# Reviewing an antibody Fv against an SRPBCC domain-containing protein

The binder covered a helical patch of mixed hydrophobic and charged side chains, together with the C-terminal tail of the target sequence. The target was an SRPBCC domain-containing protein from the Terrabacteria group, possibly a single domain of it.

Target sequence: MRARATLDSDELIAVRHLDADPEMVWRMFTTPEHLAAFWGGDHATIRTGSVSADLRIGGAFTLATVGVDGCSHPLRFRYEVIDPPSLLSFSSPHSGLVTEISLEPAGVGTMVRIRQRALPADLRTEQARTGLTGVLERLALVLTDLTRTEGMNL

Starting Fv: VH: QVQLVQSGAEVKKPGSSVKVSCKASGGAFSLNVLHWVRQAPGQGLEWMGGIRPISGKTDYNQRFKGRVTITADESTSTAYMELSSLRSEDTAVYYCARRDPRVPGVEYFEYWGQGTLVTVSS VL: DIVMTQTPLSLSVTPGQPASISCRSSQSLVDSDGDTLLHWYLQKPGQSPQLLIYFVSNRASGVPDRFSGSGSGTDFTLKISRVEAEDVGVYYCMQSLQVPLTFGQGTKLEIK

Here is the predicted structure of the unmutated complex.
């Protein structure tokens, strides 16, 4: 199943099935090294070593994206909800944007739902929608790689 | 920028063991398979095996199965290759190698360590 | 095991002239997704191997466009359109379709 996302007013919701259990998916969203592997999606990278996650309510979650021009753009969030392995939420103190990540068991895998609400007007765009599906598609590729590398039992 | 830095050269006697380390920097250690490849003097390249650090799963070239143990320590981003029951034909340069972390699913070696010479002599 | 056979094993080239190296696999290197898992490395004197080409024809970062790869199935070719002094070394093909990962014997390139 490919990622699907809908943008409705100031809310963006993306969903995808993932070939990993909720505990592994939780580790992907809460471990800095793992976040760096997928959070940039298809068109951005995460500056190596830039992800910091103080995983507690009120703790800072920061990273830097690197665009195609090589410029680094810092991002800062605050954790709002931490309910492992099922619910993670963080907000942007600057814009009020709230991101909520839900993980539900789905067979031997996980159904991931990312909900972004209170989207700033400049993020209510098709680019934001496809950016979020790109993040989920990248995550799915990384997780599939962990369970199957072509020709190997790794 | 990914860098792989290996432990220094070793001289060993037949029948002993050697453990070579490979420290990764530049990110993505736990998610990517780290491979070991050796090269005897004047010879070609021979894949020995690999490990995916996050799971601890390994795969080995059957030629070495039973003598090679590959391990990883996520906390130090370091992989190890231990070769036991050493013989003179195990004299070689041992390389660690890893793919580009941005291209999942297929193994090819974008990054290589500097190599570790292991000499086995009586 | 998939056997990788390179020809020639040694090659002397006048600077500025083209070079061509053949690699044959004992079975098809096409995976379940339709990708062909054949890669090329250069080992310069006294150095670690370095990736040149991945997936038959894609140049690795920083590799000059005078290097090109082609082929399909079991027959592959690495070409250097104009050989330069810095191209001296041993060239290896490698398959990553199945364990054990295997290399060709190597082709030593020298300047005349």
């Amino acid at each position: 199943m490919r990622a699907r996302a809908t943008l409705d007013s100031d809310e963006l919701i993306a969903v995808r099935h993932l070939d990993a259990d909720p505990e592994m998916v939780w580790r992907m969203f809460t471990t800095p090294e793992h976040l760096a592997a997928f959070w940039g999606g298809d068109h951005a990278t995460i500056r190596t070593g830039s992800v910091s996650a103080d995983l507690r309510i009120g703790g800072a979650f920061t990273l830097a994206t690197v665009g195609v021009d090589g410029c680094s753009h810092p991002l800062r969030f605050r954790y709002e909800v931490i309910d492992p392995p099922s619910l993670l939420s963080f907000s942007s103190p600057h814009s009020g944007l709230v991101t909520e990540i839900s993980l539900e068991p789905a067979g031997v895998g996980t159904m991931v739902r990312i909900r972004q609400r209170a989207l700033p007007a400049d993020l209510r765009t098709e680019q934001a929608r496809t950016g979020l599906t790109g993040v989920l598609e990248r995550l799915a590729l990384v997780l599939t790689d962990l369970t199957r590398t072509e020709g190997m039992n790794l | 920028q990914v860098q792989l830095v290996q432990s220094g050269a070793e001289v060993k006697k037949p029948g002993s063991s050697v453990k070579v380390s490979c420290k990764a920097s530049g990110g993505a250690f736990s998610l990517n398979v780290l491979h070991w490849v050796r090269q005897a003097p004047g010879q070609g390249l021979e894949w020995m095996g690999g490990i995916r650090p996050i799971s601890g799963k390994t795969d080995y070239n059957q030629r070495f199965k039973g003598r090679v143990t590959i391990t990883a320590d996520e906390s130090t981003s370091t992989a190890y290759m231990e070769l036991s029951s050493l013989r003179s034909e195990d004299t070689a340069v041992y390389y660690c190698a890893r793919r580009d972390p941005r291209v999942p699913g297929v193994e090819y070696f974008e990054y290589w360590g500097q190599g570790t010479l292991v000499t086995v002599s009586s | 095991d998939i056997v990788m056979t390179q020809t020639p094993l040694s090659l002397s080239v006048t600077p500025g002239q083209p070079a061509s190296i053949s690699c044959r696999s004992s079975q098809s290197l096409v995976d379940s997704d339709g990708d062909t898992l054949l890669h090329w490395y250069l080992q310069k004197p006294g150095q670690s191997p370095q990736l040149l080409i991945y997936f038959v024809s894609n140049r690795a970062s920083g590799v000059p466009d005078r290097f090109s790869g082609s082929g399909s199935g079991t027959d592959f070719t690495l070409k250097i359109s104009r050989v330069e002094a810095e191209d001296v070394g041993v060239y290896y093909c490698m398959q990553s379709l199945q364990v054990p990962l295997t290399f060709g014997q190597g082709t030593k390139l020298e300047i005349k």

Residues are numbered sequentially along each chain, not by an antibody scheme, and binder residues are marked heavy or light. Nothing was measured experimentally: all structures and binding effects were computed.

## Round 1: heavy L31->I and G50->S, light L97->I

These mutations were made to the starting design, and the predicted outcome was a decline in binding. Heavy L31 had nestled against target M28, H34 and L146, while the other two positions only grazed the tail. The variant could not be placed reliably. Isoleucine branches nearer the backbone and may have fitted that patch poorly, but its effect was not isolated.

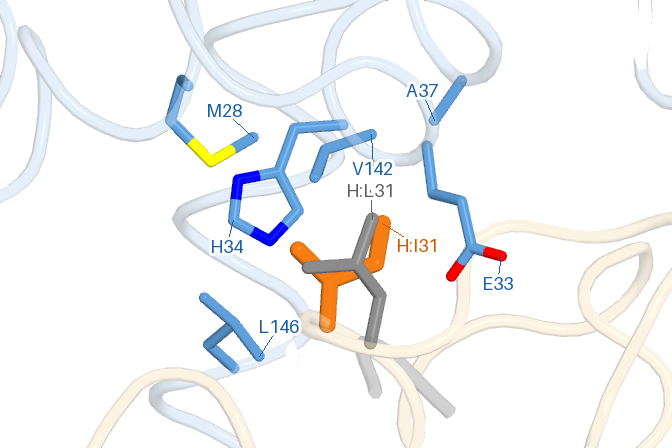
Heavy L31->I is shown with the old side chain gray, the new one orange, and target residues including M28, H34 and L146 blue. The close-ups each come from a single predicted structure, whose polar contacts are dashed; some don't hold up in repeat predictions, and the text doesn't count them.

## Round 2: heavy S30->I, I54->T and D59->R

This set, compared with the running best, was predicted to reduce affinity. Heavy S30 had made a backbone hydrogen bond to target E33, and heavy I54 had rested on target M24, R27 and H34. Heavy D59 had held target N153 and L154. No dependable structure emerged, though reversing the charge beside the tail could have disturbed that hold.

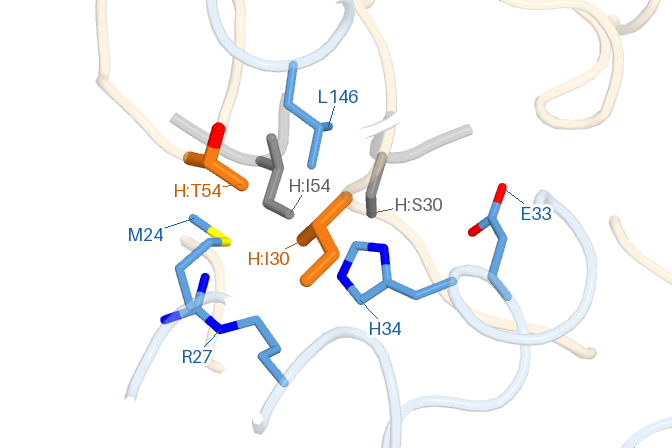
Heavy I54->T and S30->I are shown with target M24, R27, E33 and H34.

## Round 3: heavy R52->E, light S32->R and L37->G

Within the binder, these changes decreased computed affinity. Heavy R52 had formed a salt bridge with target D145 and a hydrogen bond with target T149. Light L37 had leaned on target E150, which light S32 only brushed. The new geometry was uncertain, but glutamate would plausibly repel target D145.

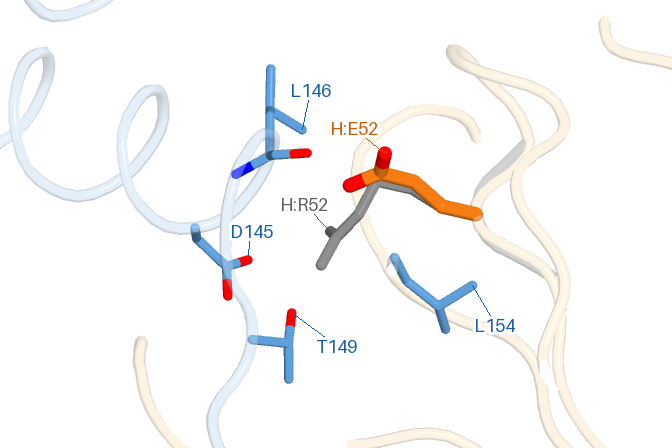
Heavy R52->E is overlaid on the earlier pose beside target D145, L146 and T149.

## Round 4: heavy A28->S, V103->T and P104->L

The short version for this trio: likely far better binding. Heavy P104 had contacted target L141 and D145, and leucine extended that footprint to target R138 and V142. Heavy S28 skimmed target E33 as alanine had, heavy T103 made no stable contact, and light L37 lost its packing against target E150.

Fuller nonpolar coverage of the helix seemed the likeliest explanation, although the mutations were not separated. The variant replaced the start as the running best.

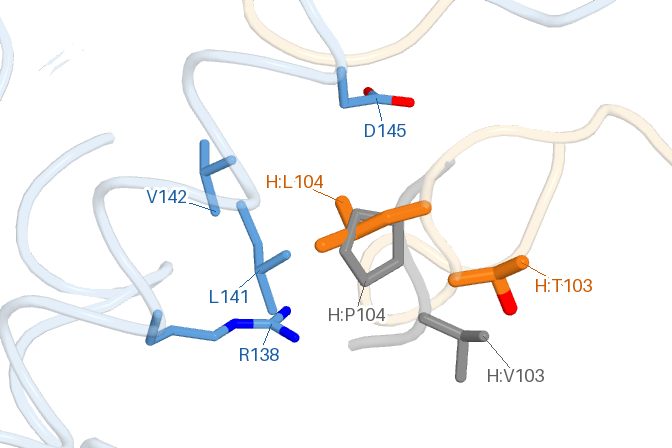
Heavy P104->L and V103->T are shown with target R138, L141, V142 and D145.

## Round 5: heavy K57->G, T103->V and G105->L

This variant was predicted to be better able to bind the target. Heavy L105 kept glycine's backbone hydrogen bonds to target D145 and E150 and added packing against target T144 and D145, which may have helped bury the helix. Heavy G57 largely gave up target L154, and the restored heavy V103 had no lasting contact.

Elsewhere, heavy D59 gained packing against target N153, and light L97 gained a backbone hydrogen bond with target G151. Target R27 lost its contact with heavy I54 and a salt bridge with heavy E74. All three mutations were carried forward.

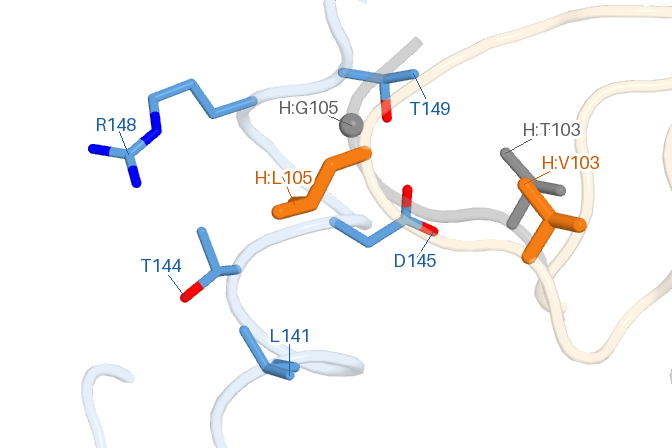
Heavy G105->L and T103->V are shown with target L141, T144 and D145.

## Round 6: heavy L31->F, R99->H and L105->D

Under these mutations, predicted affinity went down sharply. The complex could not be modelled with confidence, and each change had a plausible cost. Phenylalanine could crowd target M28 and H34, and histidine would probably lose the salt bridge from heavy R99 to target D145. Aspartate put a like charge where leucine had covered that same acid.

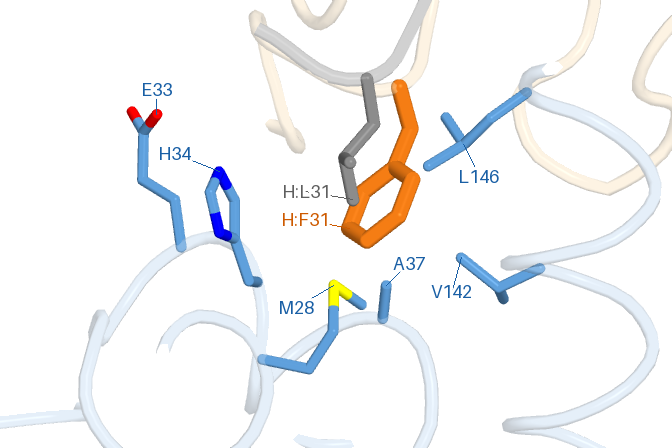
Heavy L31->F is overlaid on the earlier pose beside target M28, H34 and L146.

## Round 7: heavy R52->T, R99->F and R102->K

Three arginines were replaced, and the computed outcome was a large decline. Heavy R52 and R99 had both paired with target D145, whereas heavy R102 had bonded to target R138 through its backbone. No trustworthy pose resulted, but stripping target D145 of its positive partners was the likeliest cause.

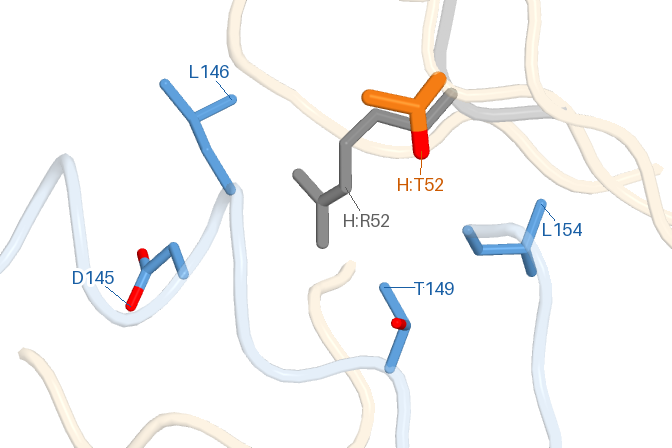
Heavy R52->T is shown with target D145, L146 and T149.

## Round 8: heavy G26->S, I54->V and L105->Y

Compared with the running best, this combination was predicted to reduce affinity. Heavy Y105 retained leucine's contacts and added packing and a hydrogen bond at target L141. The shorter heavy V54 lost firm contact with target M24, and heavy S26 lost glycine's faint touch on target T48. Weaker packing at heavy 54 may have outweighed the additions, or tyrosine may have carried its own cost.

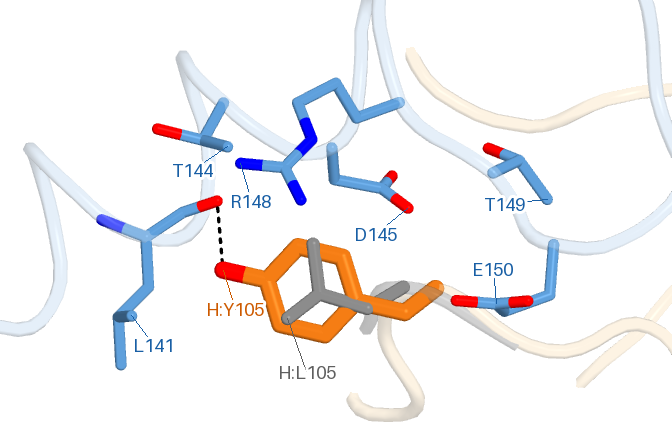
Heavy L105->Y is shown with target L141, T144, D145 and E150.

## Round 9: heavy L31->E, I54->Y and R102->D

These changes greatly decreased the binder's modelled affinity. Heavy L31 and I54 had covered the region around target M28 and M24, where a buried charge or a bulky ring could be costly. Heavy R102 had made a backbone bond to target R138. The new contacts were too uncertain to apportion the loss.

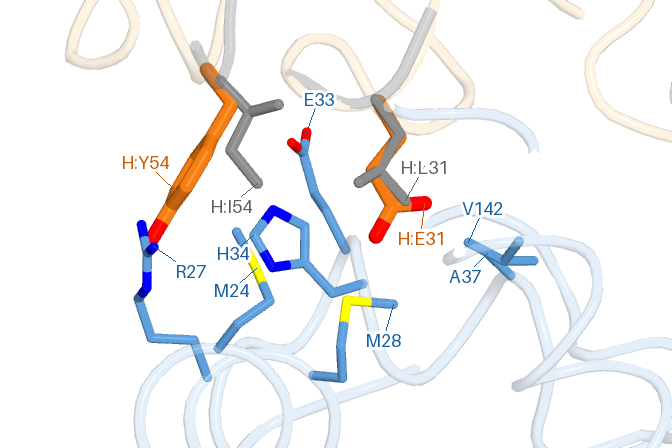
Heavy L31->E and I54->Y are overlaid on the earlier pose beside target M24, M28 and H34.

## Round 10: heavy I54->L, G57->K and R102->K

The short version for this set: likely no change in predicted binding. Heavy L54 packed against target L146 instead of M24, and heavy K57 regained target L154. Heavy K102 kept the backbone bond to target R138 and also touched target T45. The tail contacts gained in round 5 disappeared, so gains and losses may have cancelled. The running best stayed.

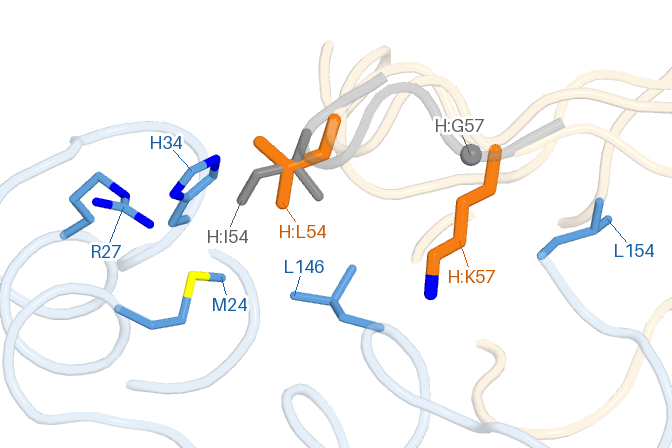
Heavy I54->L and G57->K are shown with target M24, L146 and L154.

## Round 11: heavy I54->F, P101->A and V103->T

This variant was expected to be much less able to bind, and its placement was unresolved. Heavy T103 had been compatible with the gain in round 4, which shifted suspicion to the other mutations. Phenylalanine may have been too large beside target M24. Heavy P101 had scarcely reached target R138, but removing proline could have loosened CDR-H3.

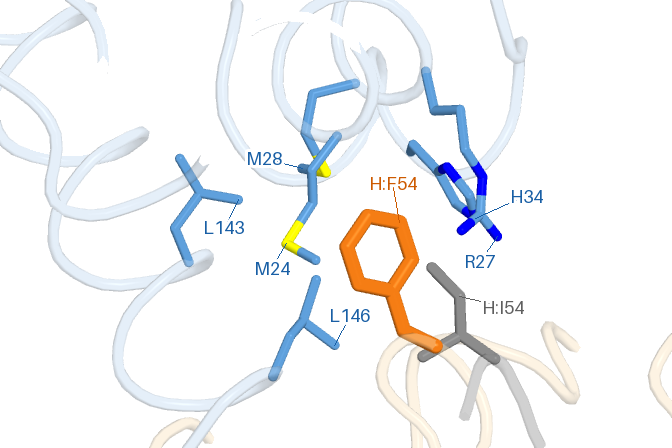
Heavy I54->F is shown with target M24, R27, M28 and L146.

## Round 12: heavy S28->N, I54->L and E107->M

Under these mutations, computed affinity fell steeply. Heavy N28 gained hydrogen bonds to target E33 and H34, heavy L54 touched target M24 and L146, and heavy M107 kept glutamate's packing against target T149 and M152. Light V99 gained packing against target G151.

However, the backbone bonds from heavy L105 to target E150 and from light L97 to target G151 were lost, as was heavy D59's packing against target N153. A looser tail may have contributed, but the contacts did not fully explain so large a drop.

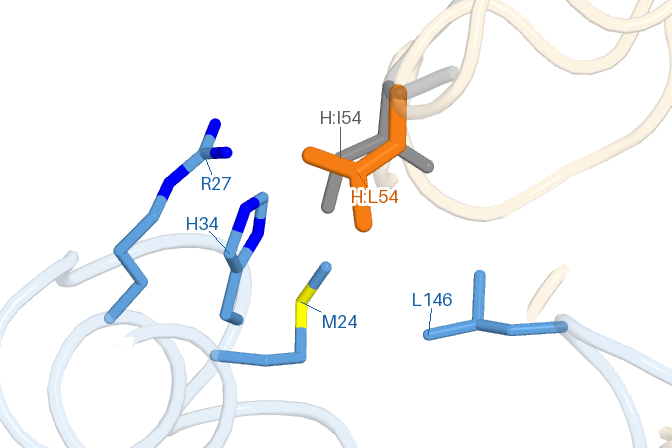
Heavy I54->L is shown with target M24, R27, H34 and L146.

## Round 13: heavy R52->W and L104->Y, light L101->G

With these changes made, the predicted outcome was a severe decline. Tryptophan could not reproduce heavy R52's salt bridge to target D145, and tyrosine may have overfilled leucine's site on target L141 and V142. Light L101 had only brushed target G151. Without a credible pose, these explanations remained inferences.

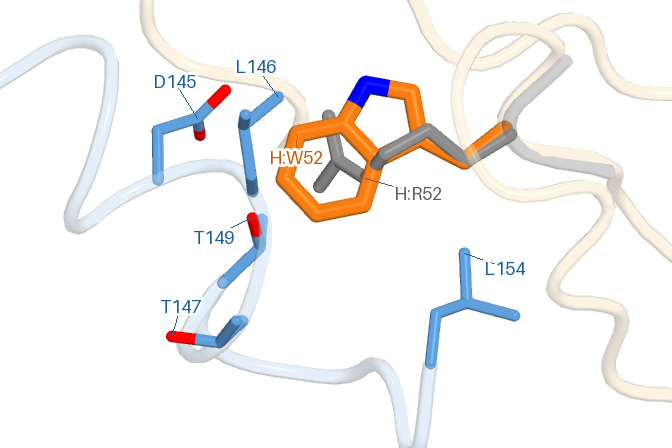
Heavy R52->W is overlaid on the earlier pose beside target D145, L146 and T149.

## Round 14: heavy R99->L and L104->D, light D31->Y

This set was predicted to leave affinity far below that of the running best. Replacing light D31 removed a like charge near target E150. Any benefit was probably outweighed by losing heavy R99's salt bridge and putting an acid at heavy 104, beside target D145. The new contacts could not be established.

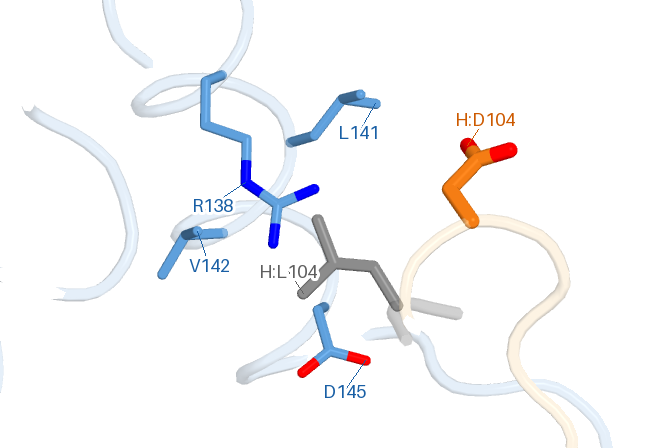
Heavy L104->D is overlaid on the earlier pose beside target R138, L141, V142 and D145.

## Round 15: heavy S28->T, V33->N and L104->K

Within the binder, these mutations strongly decreased expected affinity. Heavy S28 had been peripheral, but heavy V33 had lain against target L154, and heavy L104 against target L141 and V142. No reliable arrangement was found. Variants with either charge at heavy 104 had now fared badly, consistent with a preference for a nonpolar side chain.

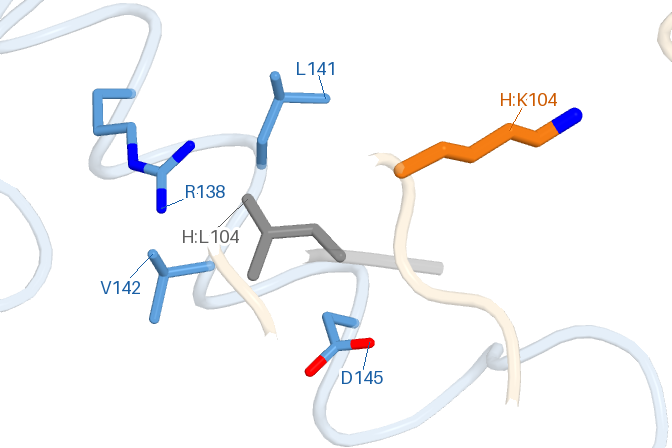
Heavy L104->K is overlaid on the earlier pose beside target R138, L141, V142 and D145.

## Round 16: heavy F29->N and R52->H, light L97->H

The short version for this variant: far worse predicted binding. Heavy F29 had hardly touched target E33, and light L97 had bonded to target G151 through its backbone. The pose was uncertain, but histidine, shorter and mostly neutral, was unlikely to sustain heavy R52's network with target D145, L146 and T149.

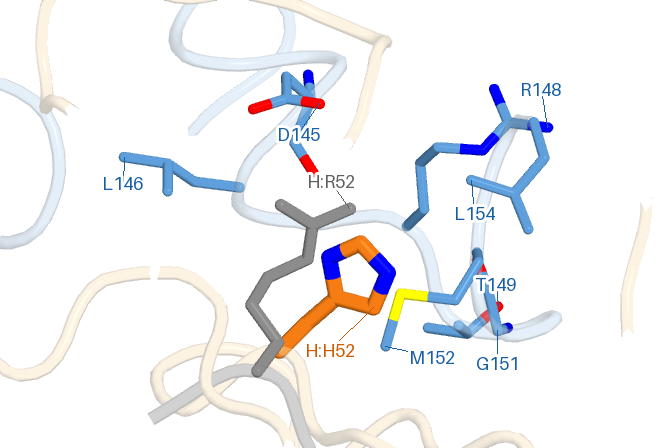
Heavy R52->H is shown with target D145, L146 and T149.

## The final design: heavy A28->S, K57->G, P104->L and G105->L

The round 5 variant was the best overall. It was predicted to bind far better than the start, with moderate confidence in its modelled interface.

Final Fv: VH: QVQLVQSGAEVKKPGSSVKVSCKASGGSFSLNVLHWVRQAPGQGLEWMGGIRPISGGTDYNQRFKGRVTITADESTSTAYMELSSLRSEDTAVYYCARRDPRVLLVEYFEYWGQGTLVTVSS VL: DIVMTQTPLSLSVTPGQPASISCRSSQSLVDSDGDTLLHWYLQKPGQSPQLLIYFVSNRASGVPDRFSGSGSGTDFTLKISRVEAEDVGVYYCMQSLQVPLTFGQGTKLEIK

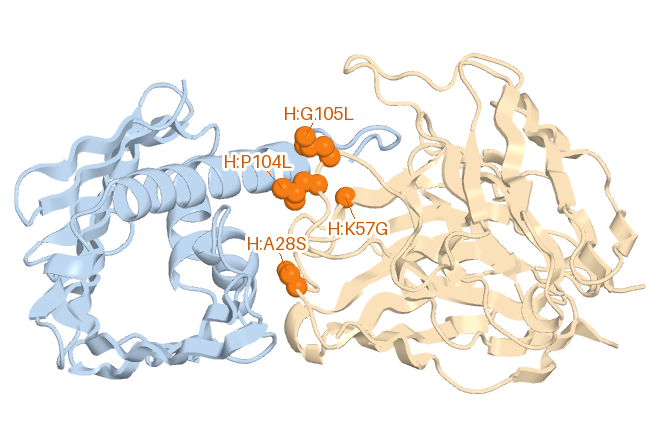
The final complex is shown with the target pale blue, the binder pale orange, and side chains differing from the start as orange spheres.

## What this target wants from a binder

The predictions favored arginines at heavy 52 and 99, both paired with target D145, and leucines at heavy 104 and 105 covering the surrounding helix. They also favored medium-sized aliphatic side chains near target M24, M28 and L146: leucine at heavy 31 and isoleucine, or possibly leucine, at heavy 54.

In the favored model, heavy V33, H35, D59 and E107 lined the target's tail. The backbones of heavy L105 and light L97 and V99 secured it at target E150 and G151.

Because every round combined mutations, these preferences were inferred. The predictions argued against replacing either key arginine, placing charges or aromatic rings at heavy 31 or 104, and making heavy 54 smaller or aromatic. Extra contacts alone did not ensure better predicted binding.